Researcher: The target is methylated-DNA--protein-cysteine methyltransferase from Rhodoluna.

Target sequence: MDNFDASISFESPIGPISIYSRNNKVAAVNIGERCAHFGSSKALKDAQRQLLKYLAGKSTKFELDYELQGTEFQKAVWRQIAAIPFGKTMTYSEIAAAVGNPKAVRAVGGAVGANPIPIFIGCHRVLGATGKITGYSGGDGIPTKRALLAIEKIMAKD

Starting minibinder: GMTKKERRNEELKQVFKKMLRYFVKNGIIENKEDVEAFGDRFPTEEAKQVLMKAWEEVEKEMQ

Folding the sequences together gives this model.
């Protein structure tokens, strides 16, 4: 959260959203919280536009630069999640195997929850082994995740 | 009391109501047909029914 050079907040279909930049790249997203606006970043204005189109069901992809801070394990997990296409899912176990640590399922869950730019990196596309939703840290929590999955035509279980 | 499924659907309905209010305010949705088109992308008839119930309630709020 430190060393951001700009931020914006705005209303959205899922409540207020704040986006932060570092080095003119998207660096953090908070769903459900407002921030003071500071600095100036063309990247944040573009990110806002893309996010609002996605939430309205009018786009399925994001084209933006981001810069994330985290452990090498967290970054490996976030890269796997970022590669999940719109409308597709992976399980926590599949991600663990993909990052070369098939036994680290709990640690993957932690990394998924620590995703600094939810929606842009689609952590809502990560489900439990039987297609169950096990948590979501943004917005109204699990109900927000269900709404995102509905927009993407993804079936999920309780 | 409410079942687990009913509670889940009630919570989802509240998120959909927030979305629909935003869409109406911003001219994205004007009528029931627009809501139906948005819901056609949903994975289940149940989720679409929750969306349509949310619209009924938002529509009444605007009367």
């Amino acid at each position: 959260m430190d060393n951001f050079d700009a931020s914006i907040s705005f209303e959205s279909p899922i409540g207020p959203i704040s986006i932060y930049s570092r080095n003119n790249k998207v660096a953090a997203v908070n769903i459900g919280e407002r921030c003071a606006h500071f600095g100036s970043s063309k990247a944040l204005k573009d990110a806002q536009r893309q996010l609002l189109k996605y939430l309205a069901g009018k786009s399925t992809k994001f084209e933006l630069d981001y810069e994330l801070q985290g452990t090498e394990f967290q970054k490996a997990v976030w890269r796997q999640i970022a590669a999940i296409p719109f409308g597709k899912t992976m399980t926590y176990s599949e991600i663990a195997a993909a990052v070369g640590n098939p036994k680290a399922v709990r640690a993957v869950g932690g990394a998924v929850g620590a995703n600094p730019i939810p929606i842009f990196i689609g952590c809502h596309r990560v489900l439990g082994a039987t297609g169950k939703i096990t948590g979501y840290s943004g917005g109204d929590g699990i109900p927000t995740k269900r709404a995102l999955l509905a927009i993407e035509k993804i079936m999920a279980k309780d | 009391g409410m079942t687990k499924k009913e509670r889940r659907n009630e919570e989802l309905k509240q998120v959909f109501k927030k979305m629909l209010r935003y869409f109406v305010k911003n001219g994205i949705i004007e009528n029931k047909e627009d809501v139906e088109a948005f819901g056609d992308r949903f994975p289940t008839e149940e989720a679409k029914q929750v969306l349509m119930k949310a619209w009924e309630e938002v529509e009444k709020e605007m009367q």

Modeller: All structures and changes in binding discussed here come from prediction, with nothing measured at the bench.

Researcher: In the binder's first helix, Arg8 forms a salt bridge with target Asp158 but lies against the like-charged Arg146. What does R8Y do?

Modeller: It ranks about the same, so the starting design remains the reference. Tyrosine only grazes Asp158. Losing the repulsion may offset losing the salt bridge.

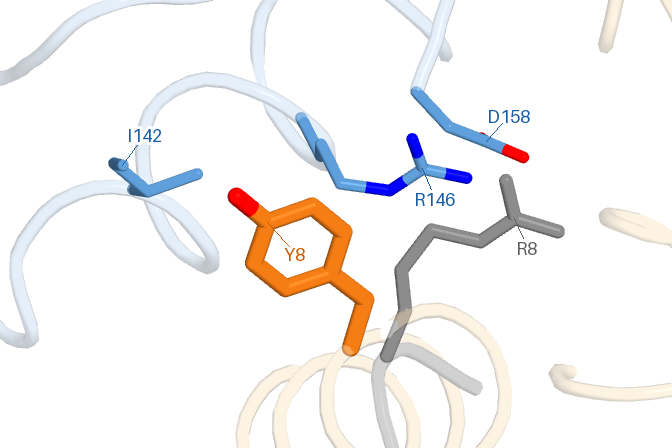
R8Y near target Arg146 and Asp158, with the old side chain gray, the new one orange and target residues blue. Throughout, dashed lines are the polar contacts of just the one model drawn; the discussion ignores those that don't recur across predictions.

Researcher: And R8S/D40N/P43M? Binder Asp40 has no steady contact, while loop residue Pro43 rests on target Ala150, Lys153, Ile154 and Met155.

Modeller: This variant ranks better and becomes the reference. Ser8 hydrogen-bonds to both Arg146 and Asp158, Asn40 brushes Lys153, and Met43 packs on Ala150. Binder Phe42 leaves Ala150 for Gly57 and a backbone hydrogen bond with Lys153. A neutral hydroxyl plausibly suits the oppositely charged target pair, though no substitution is isolated.

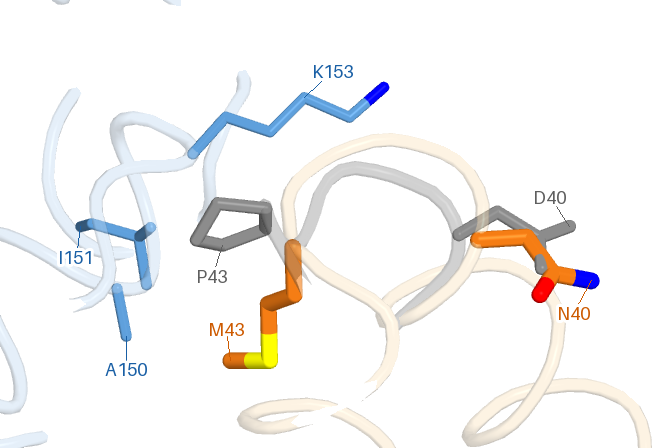
P43M and D40N near target Ala150, Ile151 and Lys153, with the old binder laid onto the new pose.

Researcher: In helix 1, binder Glu11 lies on target Pro143, and Leu12 on Arg146 and Ala147. How does E11Y/L12D fare?

Modeller: It ranks far worse, with no reliable binding mode. Aspartate may be putting charge where nonpolar packing is needed, but the tyrosine could also contribute.

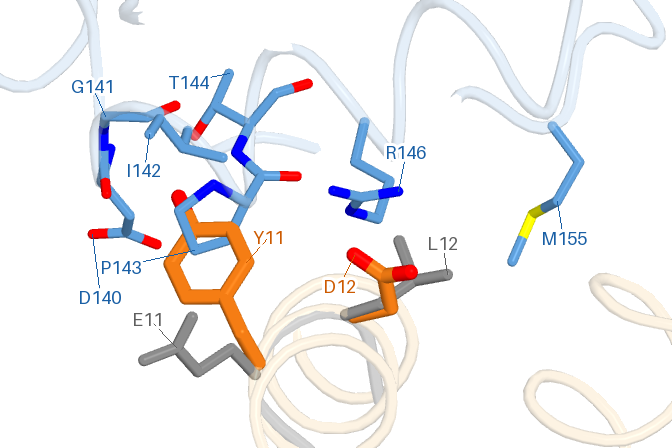
E11Y/L12D laid onto the earlier pose, near target Pro143 and Arg146.

Researcher: What about L12S/A47Q? Binder Ala47, in helix 3, only skims target Ala150 and Met155.

Modeller: This is computed to be strongly unfavorable, and the binder's placement becomes uncertain. Losing leucine's hydrophobic bulk is a suspect shared with the previous variant.

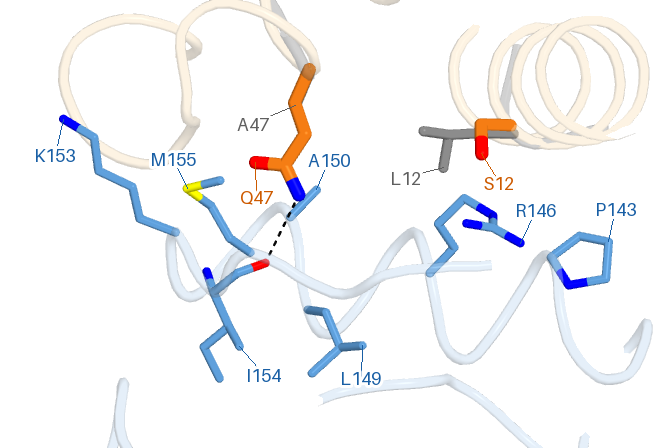
L12S/A47Q near target Arg146, Ala150 and Met155.

Researcher: Next is K4Q/M19Y/Y22F, all in helix 1. Lys4 touches target Asp158, Met19 packs against Pro13 with a backbone hydrogen bond, and Tyr22 covers target Glu11, Ser12 and Pro13.

Modeller: The combination is predicted to impair binding. Gln4 nearly loses Asp158, and Phe22 keeps the same partners. Tyr19 adds Ile14, Leu55 and Ile151, hydrogen-bonding to the Leu55 backbone. Those gains don't explain the decline, though removing a positive charge near Asp158 might contribute.

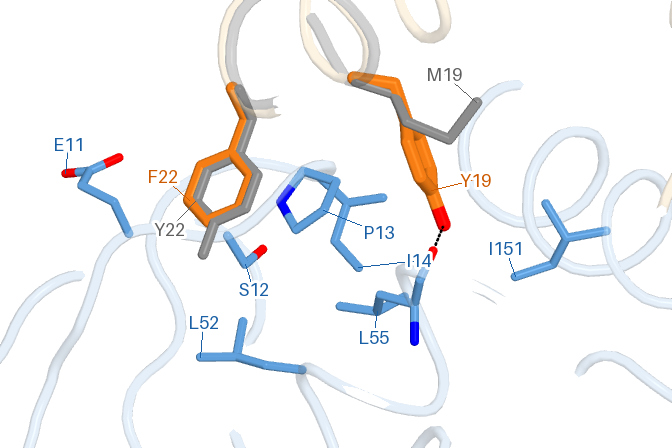
M19Y and Y22F near target Glu11, Pro13, Ile14, Leu55 and Ile151.

Researcher: Thr44, in the binder's loop, rests on target Lys153. Does T44I matter?

Modeller: The ranking hardly moves, and the reference stands. Isoleucine also reaches Met155, but binder Lys4 loses Asp158, so gains and losses may cancel.

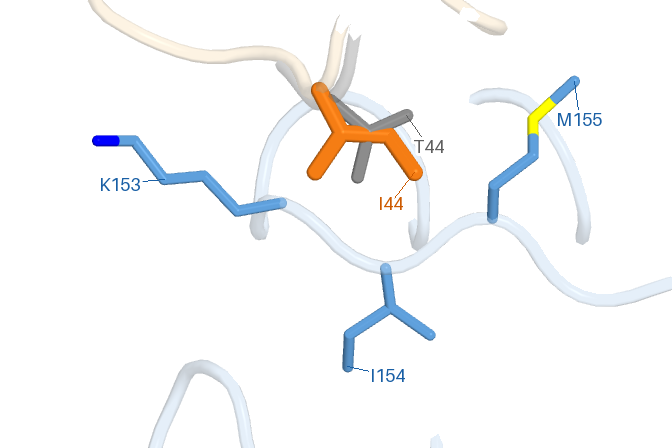
T44I beside target Lys153, Ile154 and Met155.

Researcher: Binder Phe16, in helix 1, covers target Ala147 and Ala150. What happens with F16V?

Modeller: That substitution alone ranks far worse, leaving no dependable pose. Alanines offer little protruding surface, so the binder probably must supply the bulk, and valine is too short.

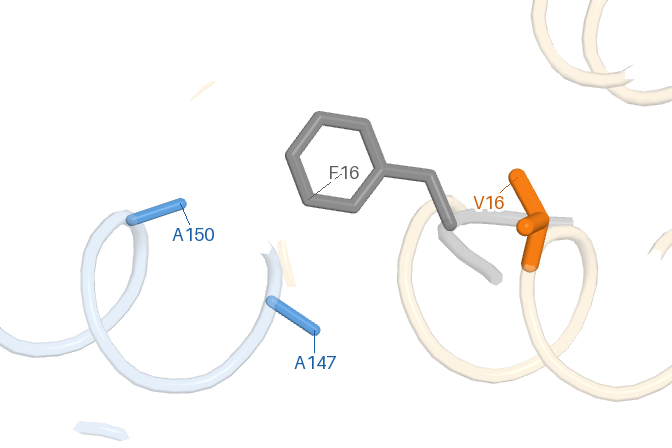
F16V opposite target Ala147 and Ala150.

Researcher: And E11M/L12A/F16Y, at the positions facing target Pro143, Arg146, Ala147 and Ala150?

Modeller: Predicted binding is severely impaired, with no convincing complex. Alanine removes much of the packing surface at 12, and tyrosine brings a hydroxyl to a nonpolar patch. Either could hurt, as could the methionine.

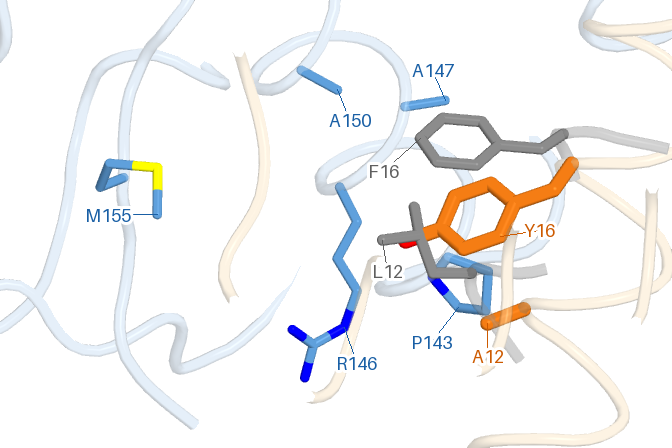
L12A and F16Y near target Arg146, Ala147 and Ala150.

Researcher: What does E11G do to the binder position resting on target Pro143?

Modeller: It is computed to be favorable and becomes the reference. Glycine scarcely meets Pro143, but binder Asn9 now hydrogen-bonds to Arg146, Leu12 reaches Met155, and Glu46 pairs with Lys157. Glycine usually costs helix stability, yet here the extra room may let the binder settle differently.

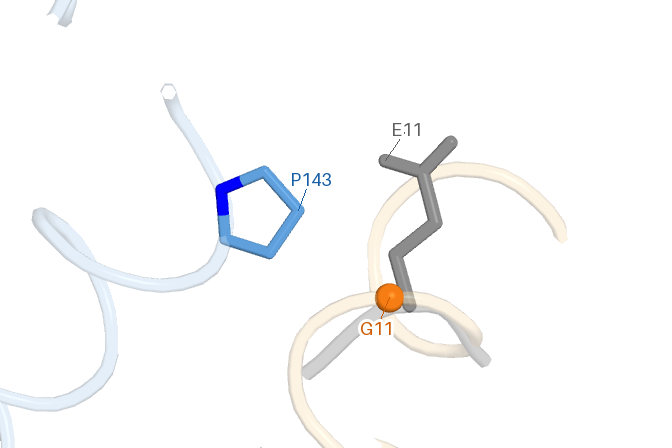
E11G beside target Pro143.

Researcher: Consider F38Y/T44Q/E46I. Phe38, in helix 2, contacts target Ala56 and Ile151. Thr44 touches Lys153 and Met155, and Glu46 touches Met155 alongside its salt bridge.

Modeller: The variant ranks much worse and cannot be placed with confidence. A hydroxyl in Phe38's nonpolar niche or the removal of Glu46's charge could be responsible, but the three effects are inseparable.

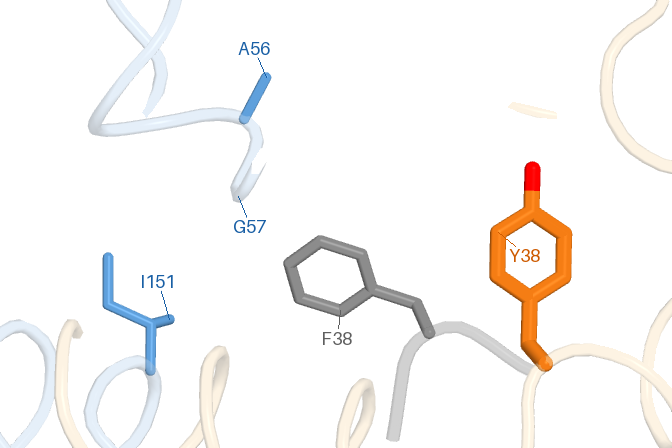
F38Y laid onto the earlier pose, near target Ala56, Gly57 and Ile151.

Researcher: Binder loop residue Ile28 grazes target Ala56. What about I28L?

Modeller: Predicted binding is essentially unchanged, so it isn't kept. Leucine brushes Ala56 and Lys58, probably too lightly to matter.

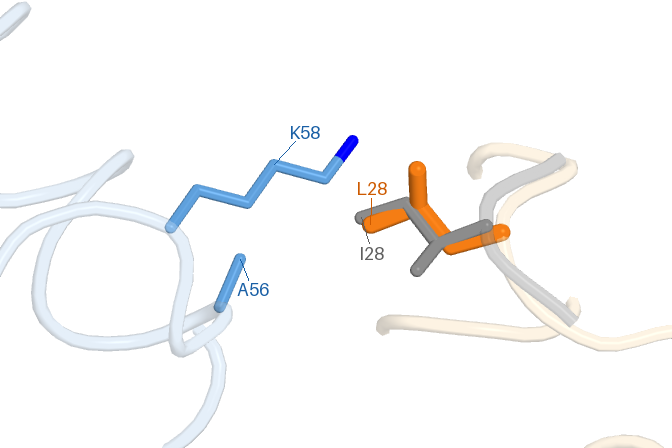
I28L near target Ala56 and Lys58.

Researcher: How about N9E/A47D? Binder Asn9 hydrogen-bonds to target Arg146, and Ala47 lies lightly against Ala150 and Met155.

Modeller: It ranks level with the reference, which stays. Asp47 forms a salt bridge with Arg146 and packs on Ala150, but Glu9 finds no steady partner and binder residues 12, 44 and 46 lose Met155. The exchange may be roughly even.

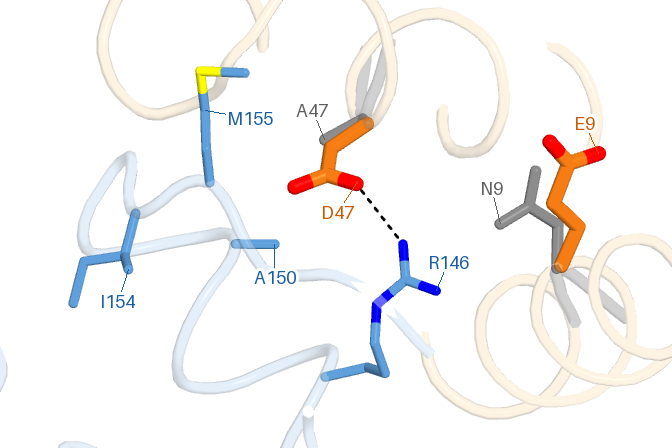
N9E/A47D near target Arg146, Ala150 and Met155.

Researcher: And T44L/A47D, with binder Thr44 starting against target Lys153 and Met155?

Modeller: This pair is predicted to improve binding and is the new reference. Leu44 holds both partners, and Asp47 again pairs with Arg146, this time with Asn9 retained. Binder Lys5 gains a salt bridge to Asp158 as Glu46 loses its own. Nonpolar packing and charge pairing may work together, though neither substitution is tested alone.

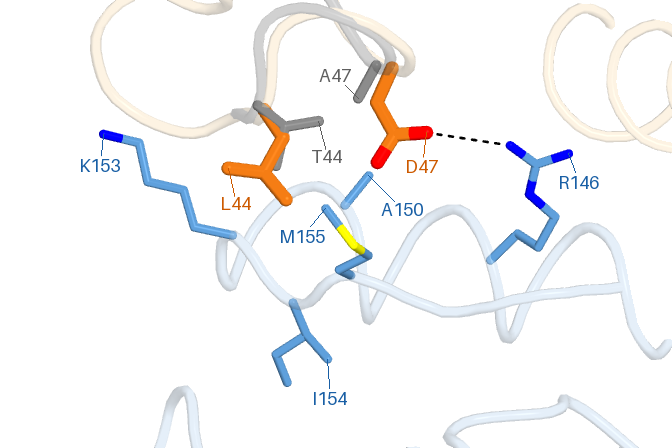
T44L/A47D near target Arg146, Ala150, Lys153 and Met155.

Researcher: Binder Gly11 skims target Pro143, and Leu44 sits on Lys153 and Met155. What does G11Y/L44E give?

Modeller: It ranks worse. Tyr11 packs on Pro143 and Glu44 keeps the same neighbors, but Lys5 loses its salt bridge. Bulk at 11 may displace the helix, or glutamate may suit Met155 poorly.

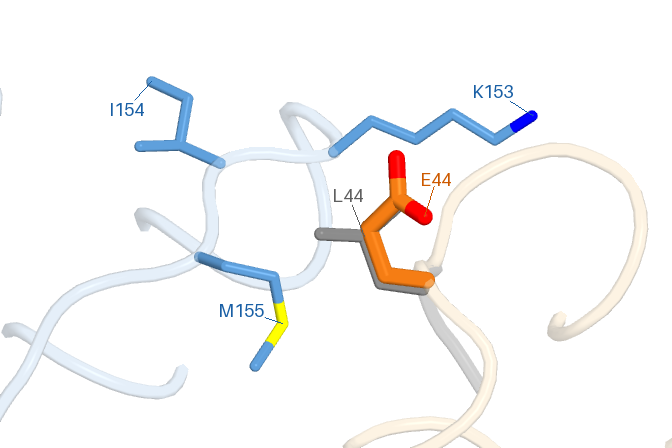
L44E beside target Lys153, Ile154 and Met155.

Researcher: Lys18, in binder helix 1, forms a salt bridge with target Asp140. What follows from K18Q?

Modeller: There is no clear change in rank, and lysine stays. Glutamine packs on Ile14 and hydrogen-bonds to its backbone, apparently compensating for the lost ion pair.

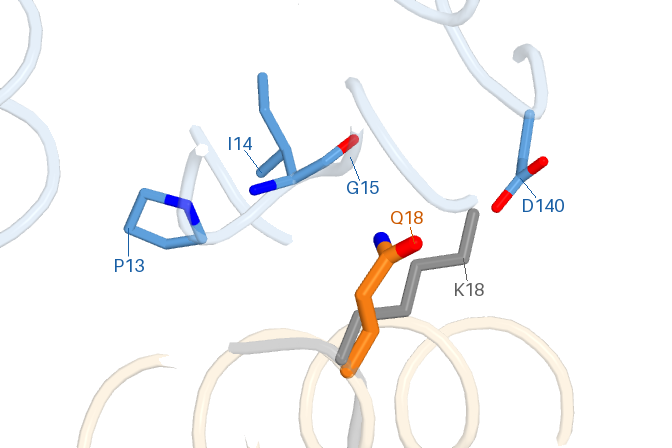
K18Q near target Ile14 and Asp140.

Researcher: What about G11N/M43L? Binder Gly11 is close to target Pro143, and Met43 rests on Ala150.

Modeller: Together they are computed to be highly unfavorable. Asn11 packs on Pro143 and Leu43 adds Ile151, but Phe16 loses Ala147 and Phe38 loses Ile151. Either new side chain might be nudging these aromatic residues out of place.

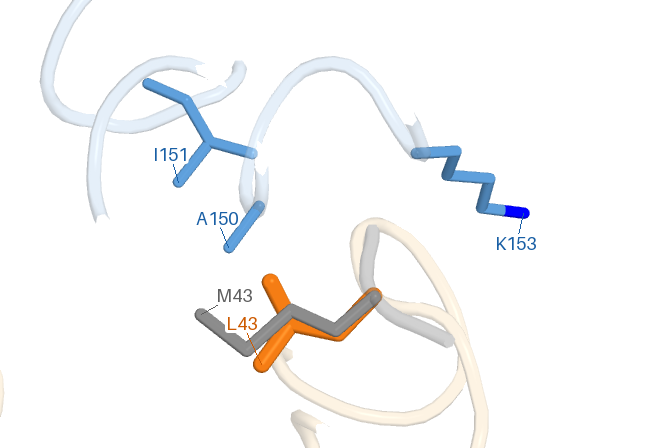
M43L near target Ala150, Ile151 and Lys153.

Researcher: And M19F, at the binder position that packs against target Pro13 and hydrogen-bonds to its backbone?

Modeller: It ranks much like the reference and isn't adopted. Phenylalanine keeps both interactions and adds Ile14, Ala147 and Ile151, while Met43 loses Ala150. The site seems to accept a ring without rewarding it.

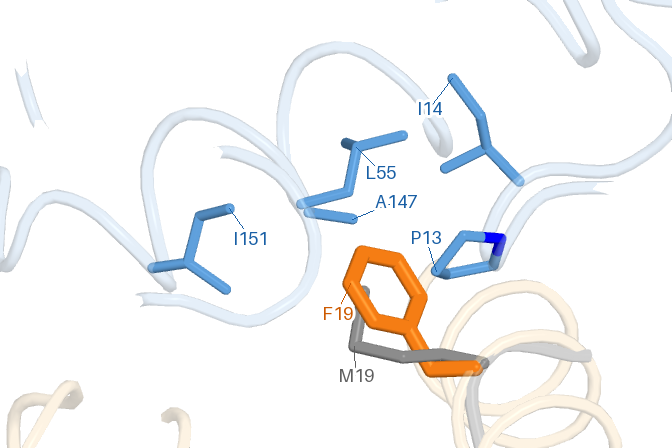
M19F near target Pro13, Ile14, Ala147 and Ile151.

Researcher: Which design is best overall?

Modeller: The one carrying R8S/E11G/D40N/P43M/T44L/A47D, which ranks far better than the start and has a confidently predicted interface.

Final sequence: GMTKKERSNEGLKQVFKKMLRYFVKNGIIENKEDVEAFGNRFMLEEDKQVLMKAWEEVEKEMQ

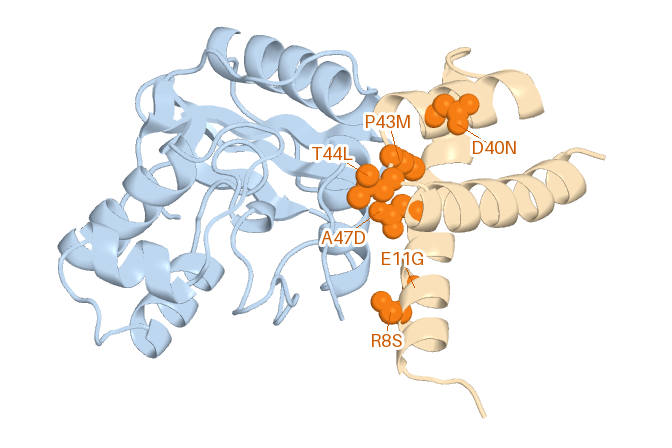
The final complex, with the target pale blue, the binder pale orange and side chains that differ from the start as orange spheres.

Researcher: What does this target want from a binder?

Modeller: The predictions favor sizeable hydrophobic side chains against the target helix bearing Ala147, Ala150 and Ile151. Binder Phe16 has the clearest support, while the evidence for Leu12 and Phe38 comes from combined substitutions. Met19, Tyr22 and Phe23 cover target Pro13, and Met43 and Leu44 extend the packing over Ala150, Lys153 and Met155.

Around target Arg146 and Asp158, the favored design uses polar partners: Ser8 and Asn9 for hydrogen bonds, and Asp47 and Lys5 for salt bridges. Opposite Pro143, glycine is preferred at binder position 11, while position 18 accepts lysine or glutamine.

The predictions argue against shrinking Phe16 and, less directly, against small or charged residues at 12 and larger ones at 11. Extra contacts are no guarantee of better predicted binding, especially when existing ones are lost in exchange.